# Reading mutations in a minibinder against a nuclear transport factor 2 family protein

The target is a nuclear transport factor 2 family protein from unclassified Candidatus Hydrogenedentes.

Target sequence: MKNSRTALMCLLGVFAVAGCQTGMSVDLGRITGSKLSDEEKIALVLEDVQRGMEGRRIYQVLAHVSRSYKDREGRDYEKLREDLNTLLRNYRAIKITRTPPRIRVQGDRARVIDTFGAIAESASPIEYPPMNLQGQVIIMMERFGDTWQIVEWGPIT

Starting binder sequence: NAREILEAMRRLLATDKNFFIVKLNFKSLKSRFEKILAKGVTEEDRREFEGYVREYEEYERRKLQ

The predicted pose of the binder on its target:
Amino acid sequence: MKNSRTALMCLLGVFAVAGCQTGMSVDLGRITGSKLSDEEKIALVLEDVQRGMEGRRIYQVLAHVSRSYKDREGRDYEKLREDLNTLLRNYRAIKITRTPPRIRVQGDRARVIDTFGAIAESASPIEYPPMNLQGQVIIMMERFGDTWQIVEWGPIT
Amino acid sequence: NAREILEAMRRLLATDKNFFIVKLNFKSLKSRFEKILAKGVTEEDRREFEGYVREYEEYERRKLQ
Repeated sequence: MKNSRTALMCLLGVFAVAGCQTGMSVDLGRITGSKLSDEEKIALVLEDVQRGMEGRRIYQVLAHVSRSYKDREGRDYEKLREDLNTLLRNYRAIKITRTPPRIRVQGDRARVIDTFGAIAESASPIEYPPMNLQGQVIIMMERFGDTWQIVEWGPIT
Repeated sequence: NAREILEAMRRLLATDKNFFIVKLNFKSLKSRFEKILAKGVTEEDRREFEGYVREYEEYERRKLQ
């Protein structure tokens, strides 16, 4: 019997509530022509994704997603966009808490382990209960010019 | 409380909603119920919970085929 390889989609698993960690040691690099490490660039991408999610600004999130996106549930970029849109239409007051992500860079690819909690209010409380998630996600990223893009969001574990 | 979580699970599984939303909500509800298991629940409630988990797993398999 073929077991469904249930990959819980983790659109909320890439977020940094500890965003105060960003730029504290590197802000001058951003102003004067960046000397940021790859890990610092990746952390900034993930923080901007979090701001987009919490602000319900889908294009802020999608700006960091590769057009070559493909995940284990078979979603491509357009299906991911559809799922994100559905999420952001039905939830508000999204608040995300993260520990600093663990980032491993190998050439033009990176693997991120992100541990998070997310709460959100429902836009239709009778139809949709409040959301309260905790978990860990593995995110695969690829270098794109001077920045990094998400190519796969793994399941929440 | 356990009864409230179980009712939310039942309603969620009875609703024809976007799979991604159902998945996120079920994971949230399941996690909440599991936290109260250590404090003790009735055997009836435990069995009902396990039934909903099996039902969700079948639903998920159908959606991911």

All structures and binding outcomes here are computed predictions, not measurements.

## Trial 1

Q: In which direction do the binder mutations F20H and N25F shift the starting design's affinity?

A: Downward; predicted affinity drops. In the binder's second helix, Phe20 rests against target Leu11, Asp83 and Leu87, while Asn25 hydrogen-bonds to target Tyr91. The variant has no reliable pose, but a more polar ring at 20 or a bulkier group at 25 could be responsible.

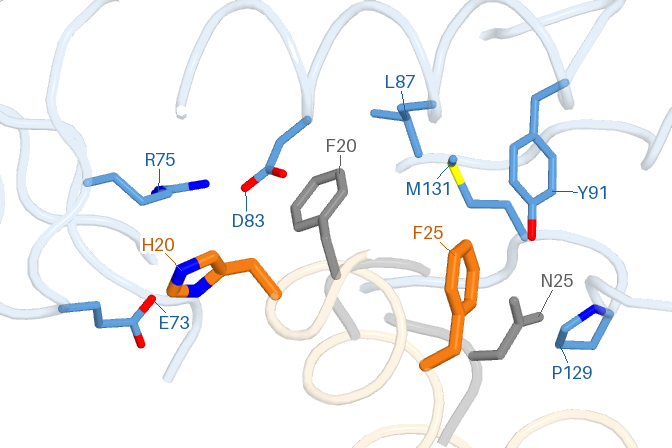
F20H and N25F near target Asp83, Leu87, Tyr91 and Pro129, with old side chains gray, new ones orange and target residues blue. These views use one predicted model apiece and draw its polar contacts as dashes; a bond that most other predictions lack is treated as absent in the text.

## Trial 2

Q: Could I21L with L64R give the binder a tighter hold?

A: No, the predicted hold is looser. Binder Ile21 sits against target Thr86, Leu87 and Tyr128, and binder Leu64, in the third helix, meets target Glu73. The new contacts are uncertain. Leucine stays hydrophobic, so any cost at 21 probably reflects shape.

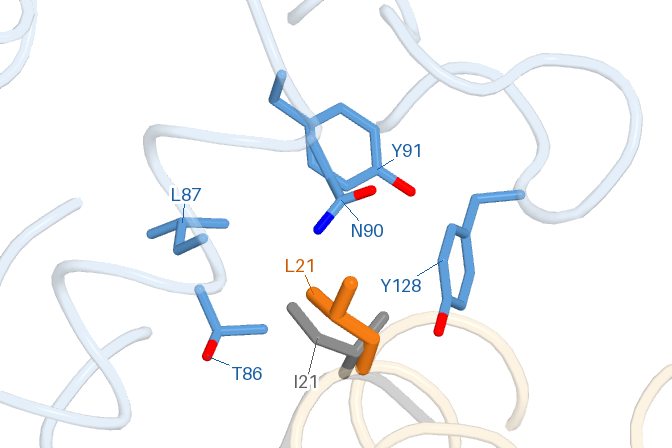
I21L among target Thr86, Leu87, Tyr91 and Tyr128.

## Trial 3

Q: Consider T15S with I21A. Does the pair raise, lower or preserve binding?

A: It lowers predicted binding. Binder Thr15 lies in a loop with no lasting target contact, so suspicion falls on Ala21, probably too short to reach target Leu87 and Tyr128. No dependable pose confirms this.

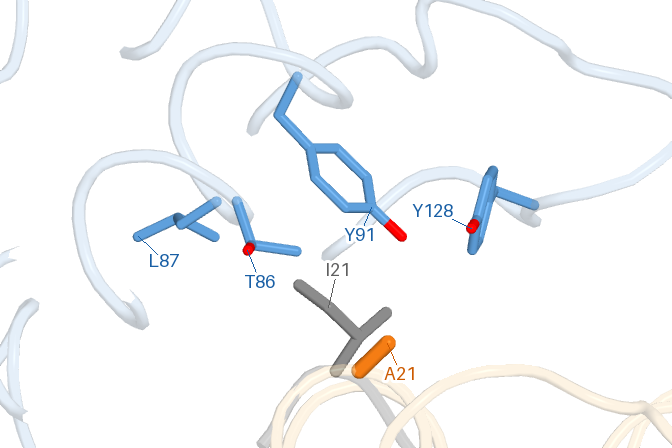
I21A overlaid on the earlier design's pose, beside target Thr86, Leu87 and Tyr128.

## Trial 4

Q: A colleague thinks the N25Y, E60S variant binds more poorly than the current lead. Do you agree?

A: Yes, and so does the prediction. Binder Glu60, in the third helix, only grazes target Thr6, whereas binder Asn25 engages target Tyr91 and Pro129. Tyrosine can hydrogen-bond too, but may be too large here; its placement is unresolved.

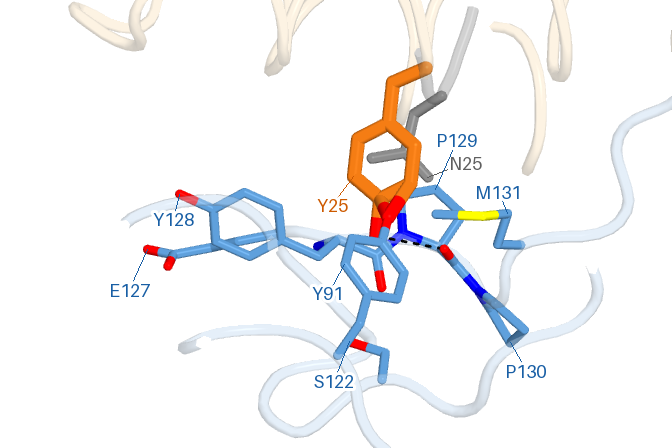
N25Y near target Tyr91, Tyr128, Pro129 and Met131.

## Trial 5

Q: What is the predicted effect of K17I with E60Y on binding?

A: Negative. From a binder loop, Lys17 hydrogen-bonds to the backbone of target Glu127 and lies against target Tyr128. An isoleucine side chain cannot donate such a bond. That may explain the decline, though the variant's pose is uncertain and binder Tyr60 may contribute.

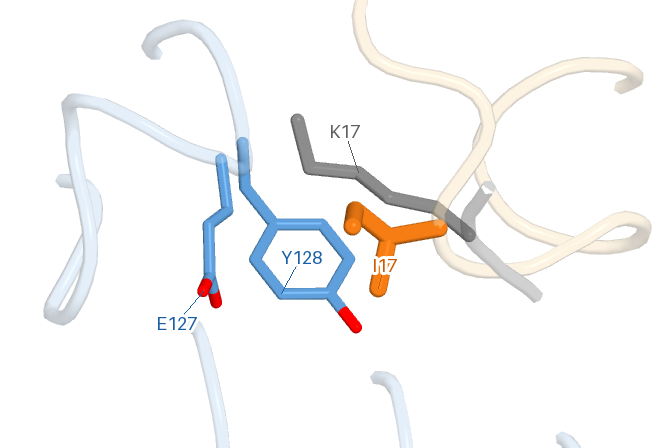
K17I beside target Glu127 and Tyr128.

## Trial 6

Q: Which way do N25W and R61L move affinity?

A: Downward, by prediction. Binder Arg61, in the third helix, has no regular target partner. No trustworthy pose emerges, but every aromatic tried at binder position 25 accompanies a decline, suggesting limited room beside target Tyr91 and Pro129.

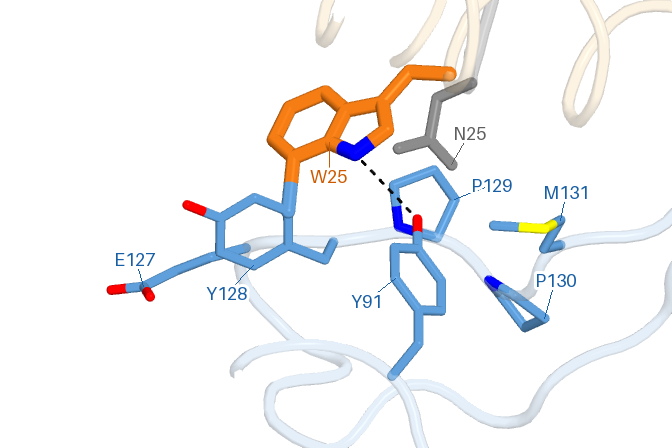
N25W near target Tyr91, Pro129 and Met131.

## Trial 7

Q: Could F19W with K63E tighten the binder's grip?

A: No, the modelled grip loosens. Neither Phe19, in the binder's second helix, nor Lys63, in its third, consistently touches the target, and the variant cannot be placed reliably. The contacts do not explain this result.

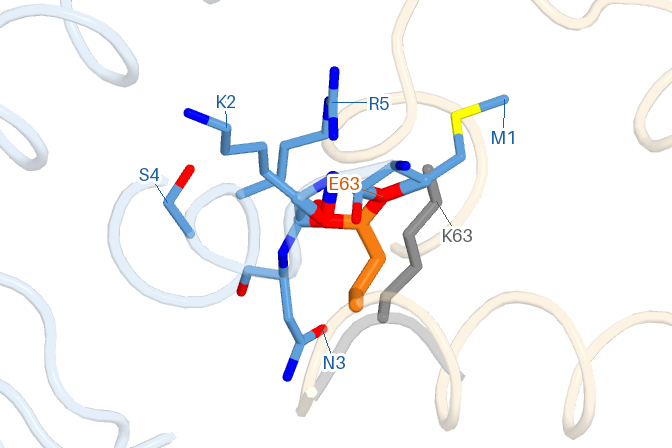
K63E with target residues Met1 through Arg5.

## Trial 8

Q: Take K17H with I21N. Is binding raised, lowered or preserved?

A: Predicted binding is lowered. Binder His17 may lack lysine's reach to the backbone of target Glu127, and binder Asn21 would put a polar amide beside target Leu87 and Tyr128. Without a settled pose, both remain inferences.

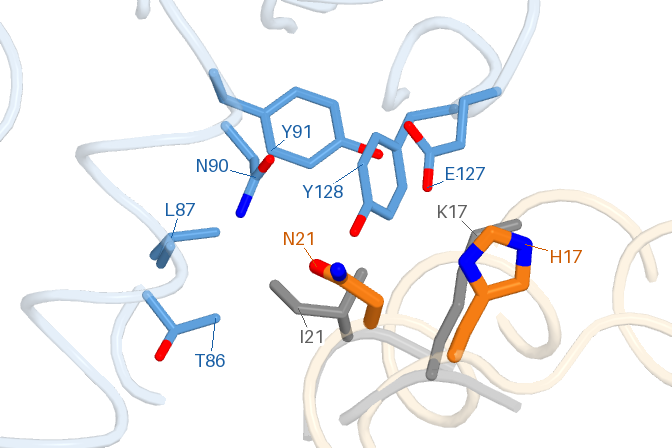
K17H and I21N overlaid on the earlier pose, near target Leu87, Glu127 and Tyr128.

## Trial 9

Q: Is it true, as my colleague suspects, that K17L with N25I weakens binding?

A: Yes, weaker binding is predicted, and the starting design remains the current lead. Neither new side chain can form the original hydrogen bonds to target Glu127 and Tyr91. The pose is unclear, and this pair cannot tell us which loss matters.

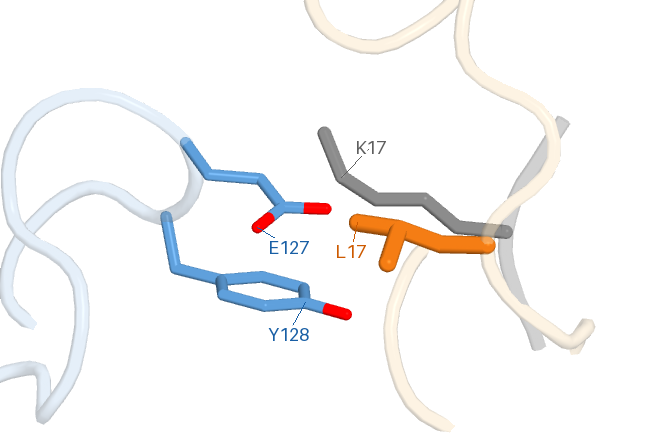
K17L overlaid on the earlier pose, beside target Glu127 and Tyr128.

## Trial 10

Q: Briefly, what is the effect of I21M with R32Q?

A: Strongly positive for predicted binding, and both mutations enter the current lead. Binder Met21 keeps the contacts with target Thr86, Leu87 and Tyr128 and adds Tyr91, perhaps because its flexible, unbranched chain reaches farther. Along the same helix, Gln32 meets target Asn132, where arginine had no steady partner. The pose also shifts and binder Asn18 leaves target Thr86, so the gain reflects the whole pair.

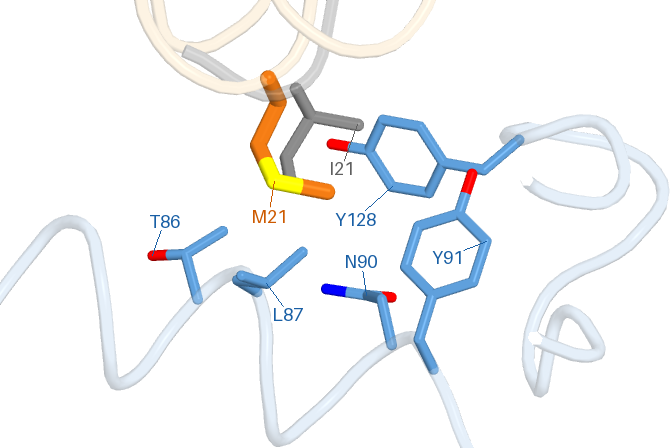
I21M among target Thr86, Leu87, Tyr91 and Tyr128.

## Trial 11

Q: In which direction do M21W and L64Y shift affinity?

A: Sharply downward in the prediction. Tryptophan's rigid rings may not fit where binder Met21 lies among target Leu87, Tyr91 and Tyr128. Binder Leu64's contact with target Glu73 is also at stake, and there is no reliable pose to separate these possibilities.

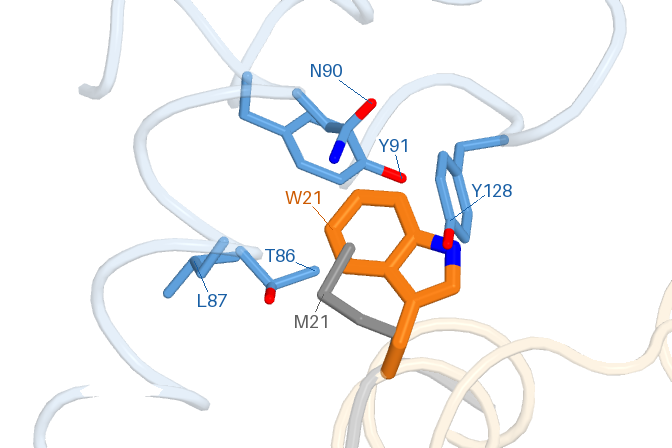
M21W overlaid on the earlier pose, among target Leu87, Tyr91 and Tyr128.

## Trial 12

Q: Could K17L with M21L give a tighter hold?

A: No, a far looser one is predicted. Binder Leu17 cannot supply lysine's hydrogen bond to target Glu127, and binder Leu21 may fall short of target Tyr91. The new contacts are unknown, but each of these leucines also appears in an earlier losing pair.

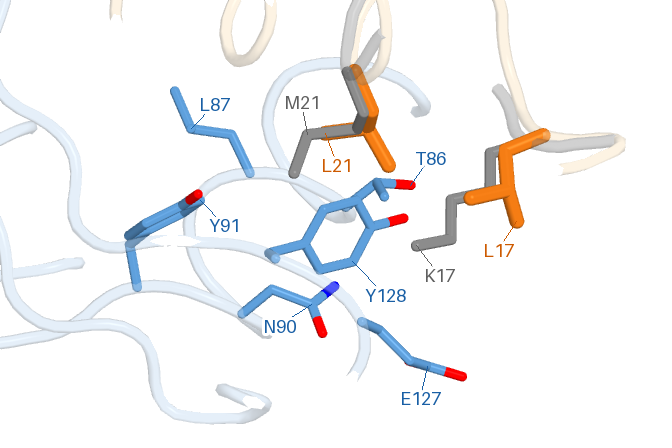
K17L and M21L overlaid on the earlier pose, near target Tyr91, Glu127 and Tyr128.

## Trial 13

Q: Consider F20D with K23H. Does binding rise, fall or hold?

A: Computed binding falls steeply. Binder Phe20 covers target Asp83 and Leu87, while Lys23, a helical turn away, forms a salt bridge with target Glu73. The variant's placement is uncertain, but aspartate could repel Asp83, and mostly neutral histidine would be a poor partner for Glu73.

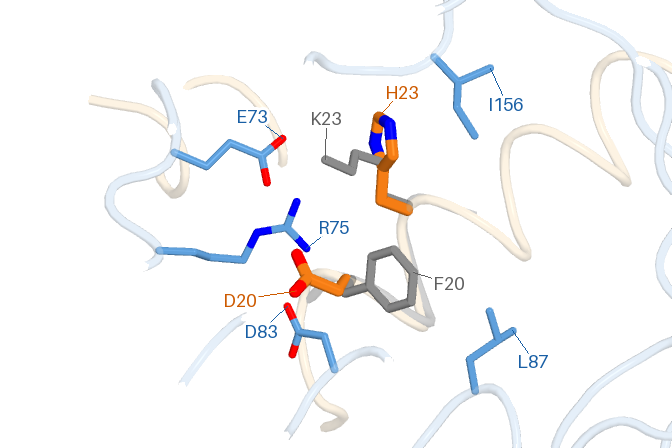
F20D and K23H overlaid on the earlier pose, near target Glu73, Asp83 and Leu87.

## Trial 14

Q: My colleague expects N25I with K35A to bind more poorly than the current lead. What is your view?

A: It is predicted to bind more strongly, and both mutations are kept. Binder Ile25 gives up the hydrogen bond to target Tyr91 but stays against target Pro129, whose nonpolar ring plausibly suits it. In the same helix, Ala35 drops lysine's faint contact with target Asn132 and Gln134. Elsewhere, binder Arg11 gains target Ile126, and binder Leu24 loses target Leu133. K17L now looks the likelier problem in trial 9, although the background differs.

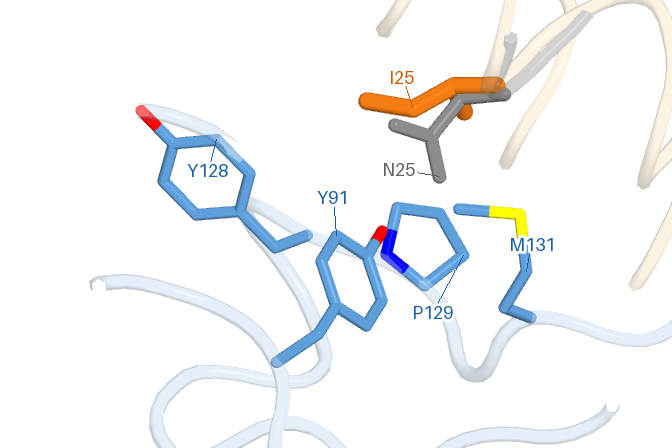
N25I beside target Tyr91, Tyr128, Pro129 and Met131.

## Trial 15

Q: In a word or two, what do K23A and Q32Y do to predicted binding?

A: Strongly negative. Binder Ala23 loses the salt bridge to target Glu73. Binder Tyr32 keeps the contact with target Asn132 and the hydrogen bond to target Pro130's backbone that glutamine makes in the current lead. The pose shifts, and binder Lys17 loses its hydrogen bond to target Glu127. The missing charge is a plausible cause, though not an isolated one.

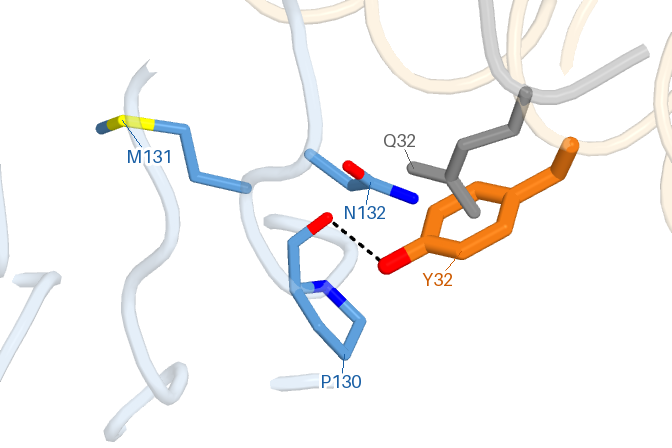
Q32Y beside target Pro130, Met131 and Asn132.

## Trial 16

Q: Which way does affinity move with T15S and S31G?

A: Upward; predicted affinity rises, and both join the current lead. Binder position 15 still has no steady contact. In the second helix, Gly31 gives up serine's contact with target Leu133, while binder Leu24 regains that residue. Removing a side chain may let the two leucines meet, though glycine usually costs helix stability and neither mutation is tested alone.

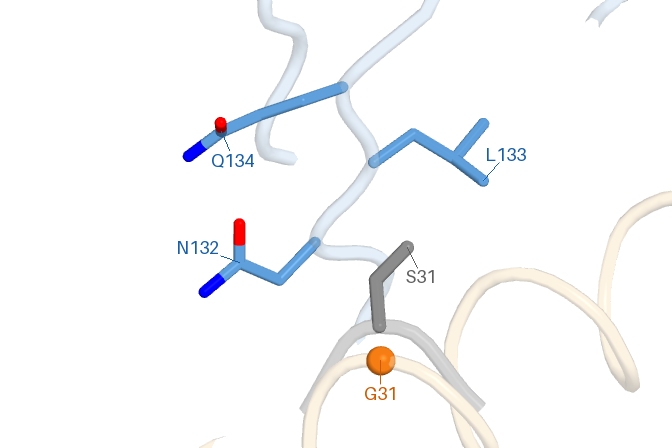
S31G near target Asn132, Leu133 and Gln134.

## Trial 17

Q: Might F19N with K27T strengthen the binder's hold?

A: No, the expected hold is much weaker. Binder Phe19 merely brushes target Glu73, whereas Lys27, in the same helix, lies against target Ile156. Threonine is shorter and less suited to a helix, which may matter, but no convincing pose is available.

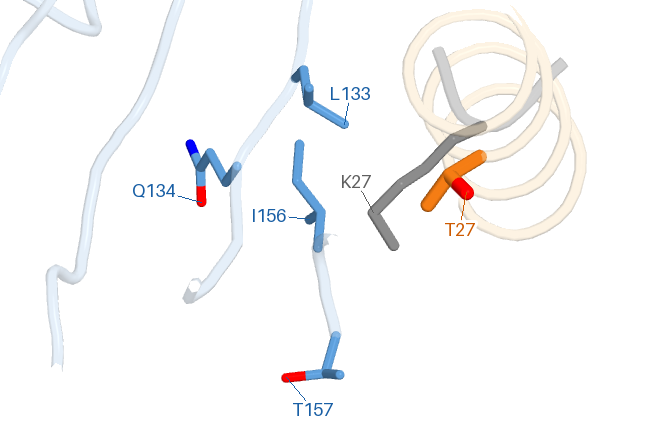
K27T near target Leu133, Gln134, Ile156 and Thr157.

## Trial 18

Q: Now take A8Y with S28L. Does it raise, lower or preserve binding?

A: It greatly lowers predicted binding. Ser28, in the binder's second helix, hydrogen-bonds to the backbone of target Asn132; leucine touches that residue and target Pro129 but cannot form the bond. Tyr8, in the binder's first helix, gains a hydrogen bond to target Pro125's backbone, yet binder Lys17 loses its own to target Glu127, and binder Leu24 leaves target Leu87. The new contacts apparently fail to repay the losses.

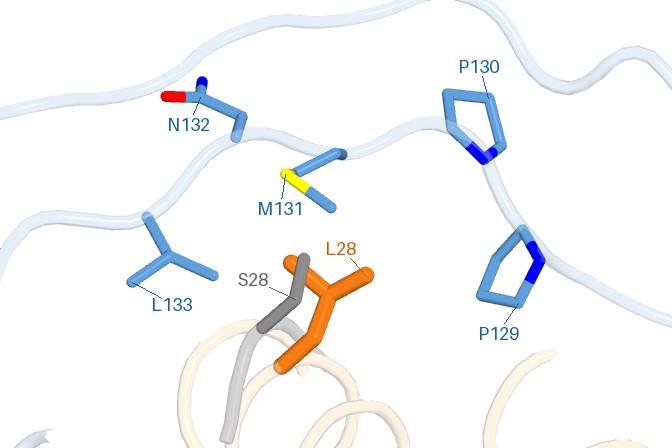
S28L near target Pro129, Asn132 and Leu133.

## Trial 19

Q: Is my colleague justified in thinking that K23R with Q32I binds more poorly?

A: No, predicted binding is comparable, and the current lead stays unchanged. Binder Arg23 preserves the salt bridge to target Glu73, and binder Ile32 still meets target Asn132. Alongside trials 13 and 15, this suggests that positive charge is what position 23 needs.

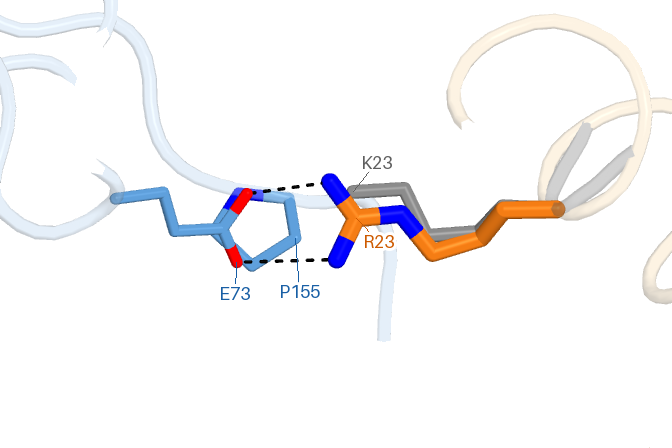
K23R with target Glu73 and Pro155.

## What this target wants from a binder

The best design of the series carries T15S, I21M, N25I, S31G, R32Q and K35A. It has a confidently modelled interface and is predicted to bind far better than the start.

Final sequence: NAREILEAMRRLLASDKNFFMVKLIFKSLKGQFEAILAKGVTEEDRREFEGYVREYEEYERRKLQ

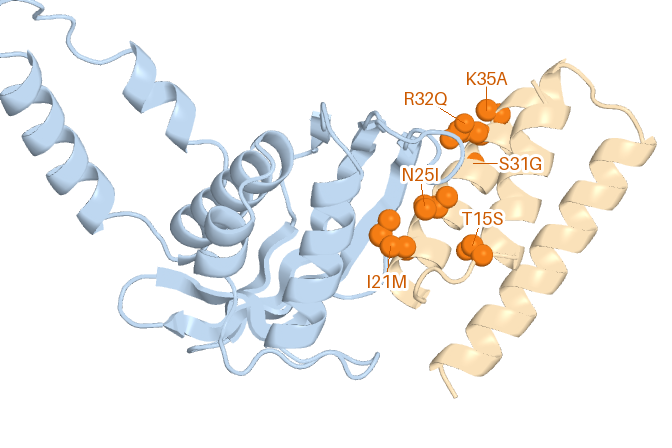
The whole final complex, with the target pale blue, the binder pale orange and side chains that differ from the start as orange spheres.

The binder's second helix carries most of the interface. Because every trial pairs two mutations, the preferences at single positions are inferences.

The predictions favor a nonpolar face on this helix: Phe20 against target Asp83 and Leu87, flexible Met21 among target Thr86, Leu87, Tyr91 and Tyr128, Leu24 against target Leu87, Met131 and Leu133, and Ile25 and Leu29 on target Pro129.

Around that face, they favor binder Lys17 and Ser28 for hydrogen bonds to the target backbone at Glu127 and Asn132, lysine or arginine at binder position 23 for target Glu73, and the long chain of binder Lys27 against target Ile156. Binder position 31 accepts glycine, and position 32 accepts glutamine or isoleucine.

They disfavor variants with aromatic rings at binder position 25, with small, polar, branched or very bulky replacements for Met21, or with polar replacements for Phe20. Variants that remove the charge at 23 or the hydrogen-bond donors at 17 and 28 also fare poorly, even when new contacts appear elsewhere.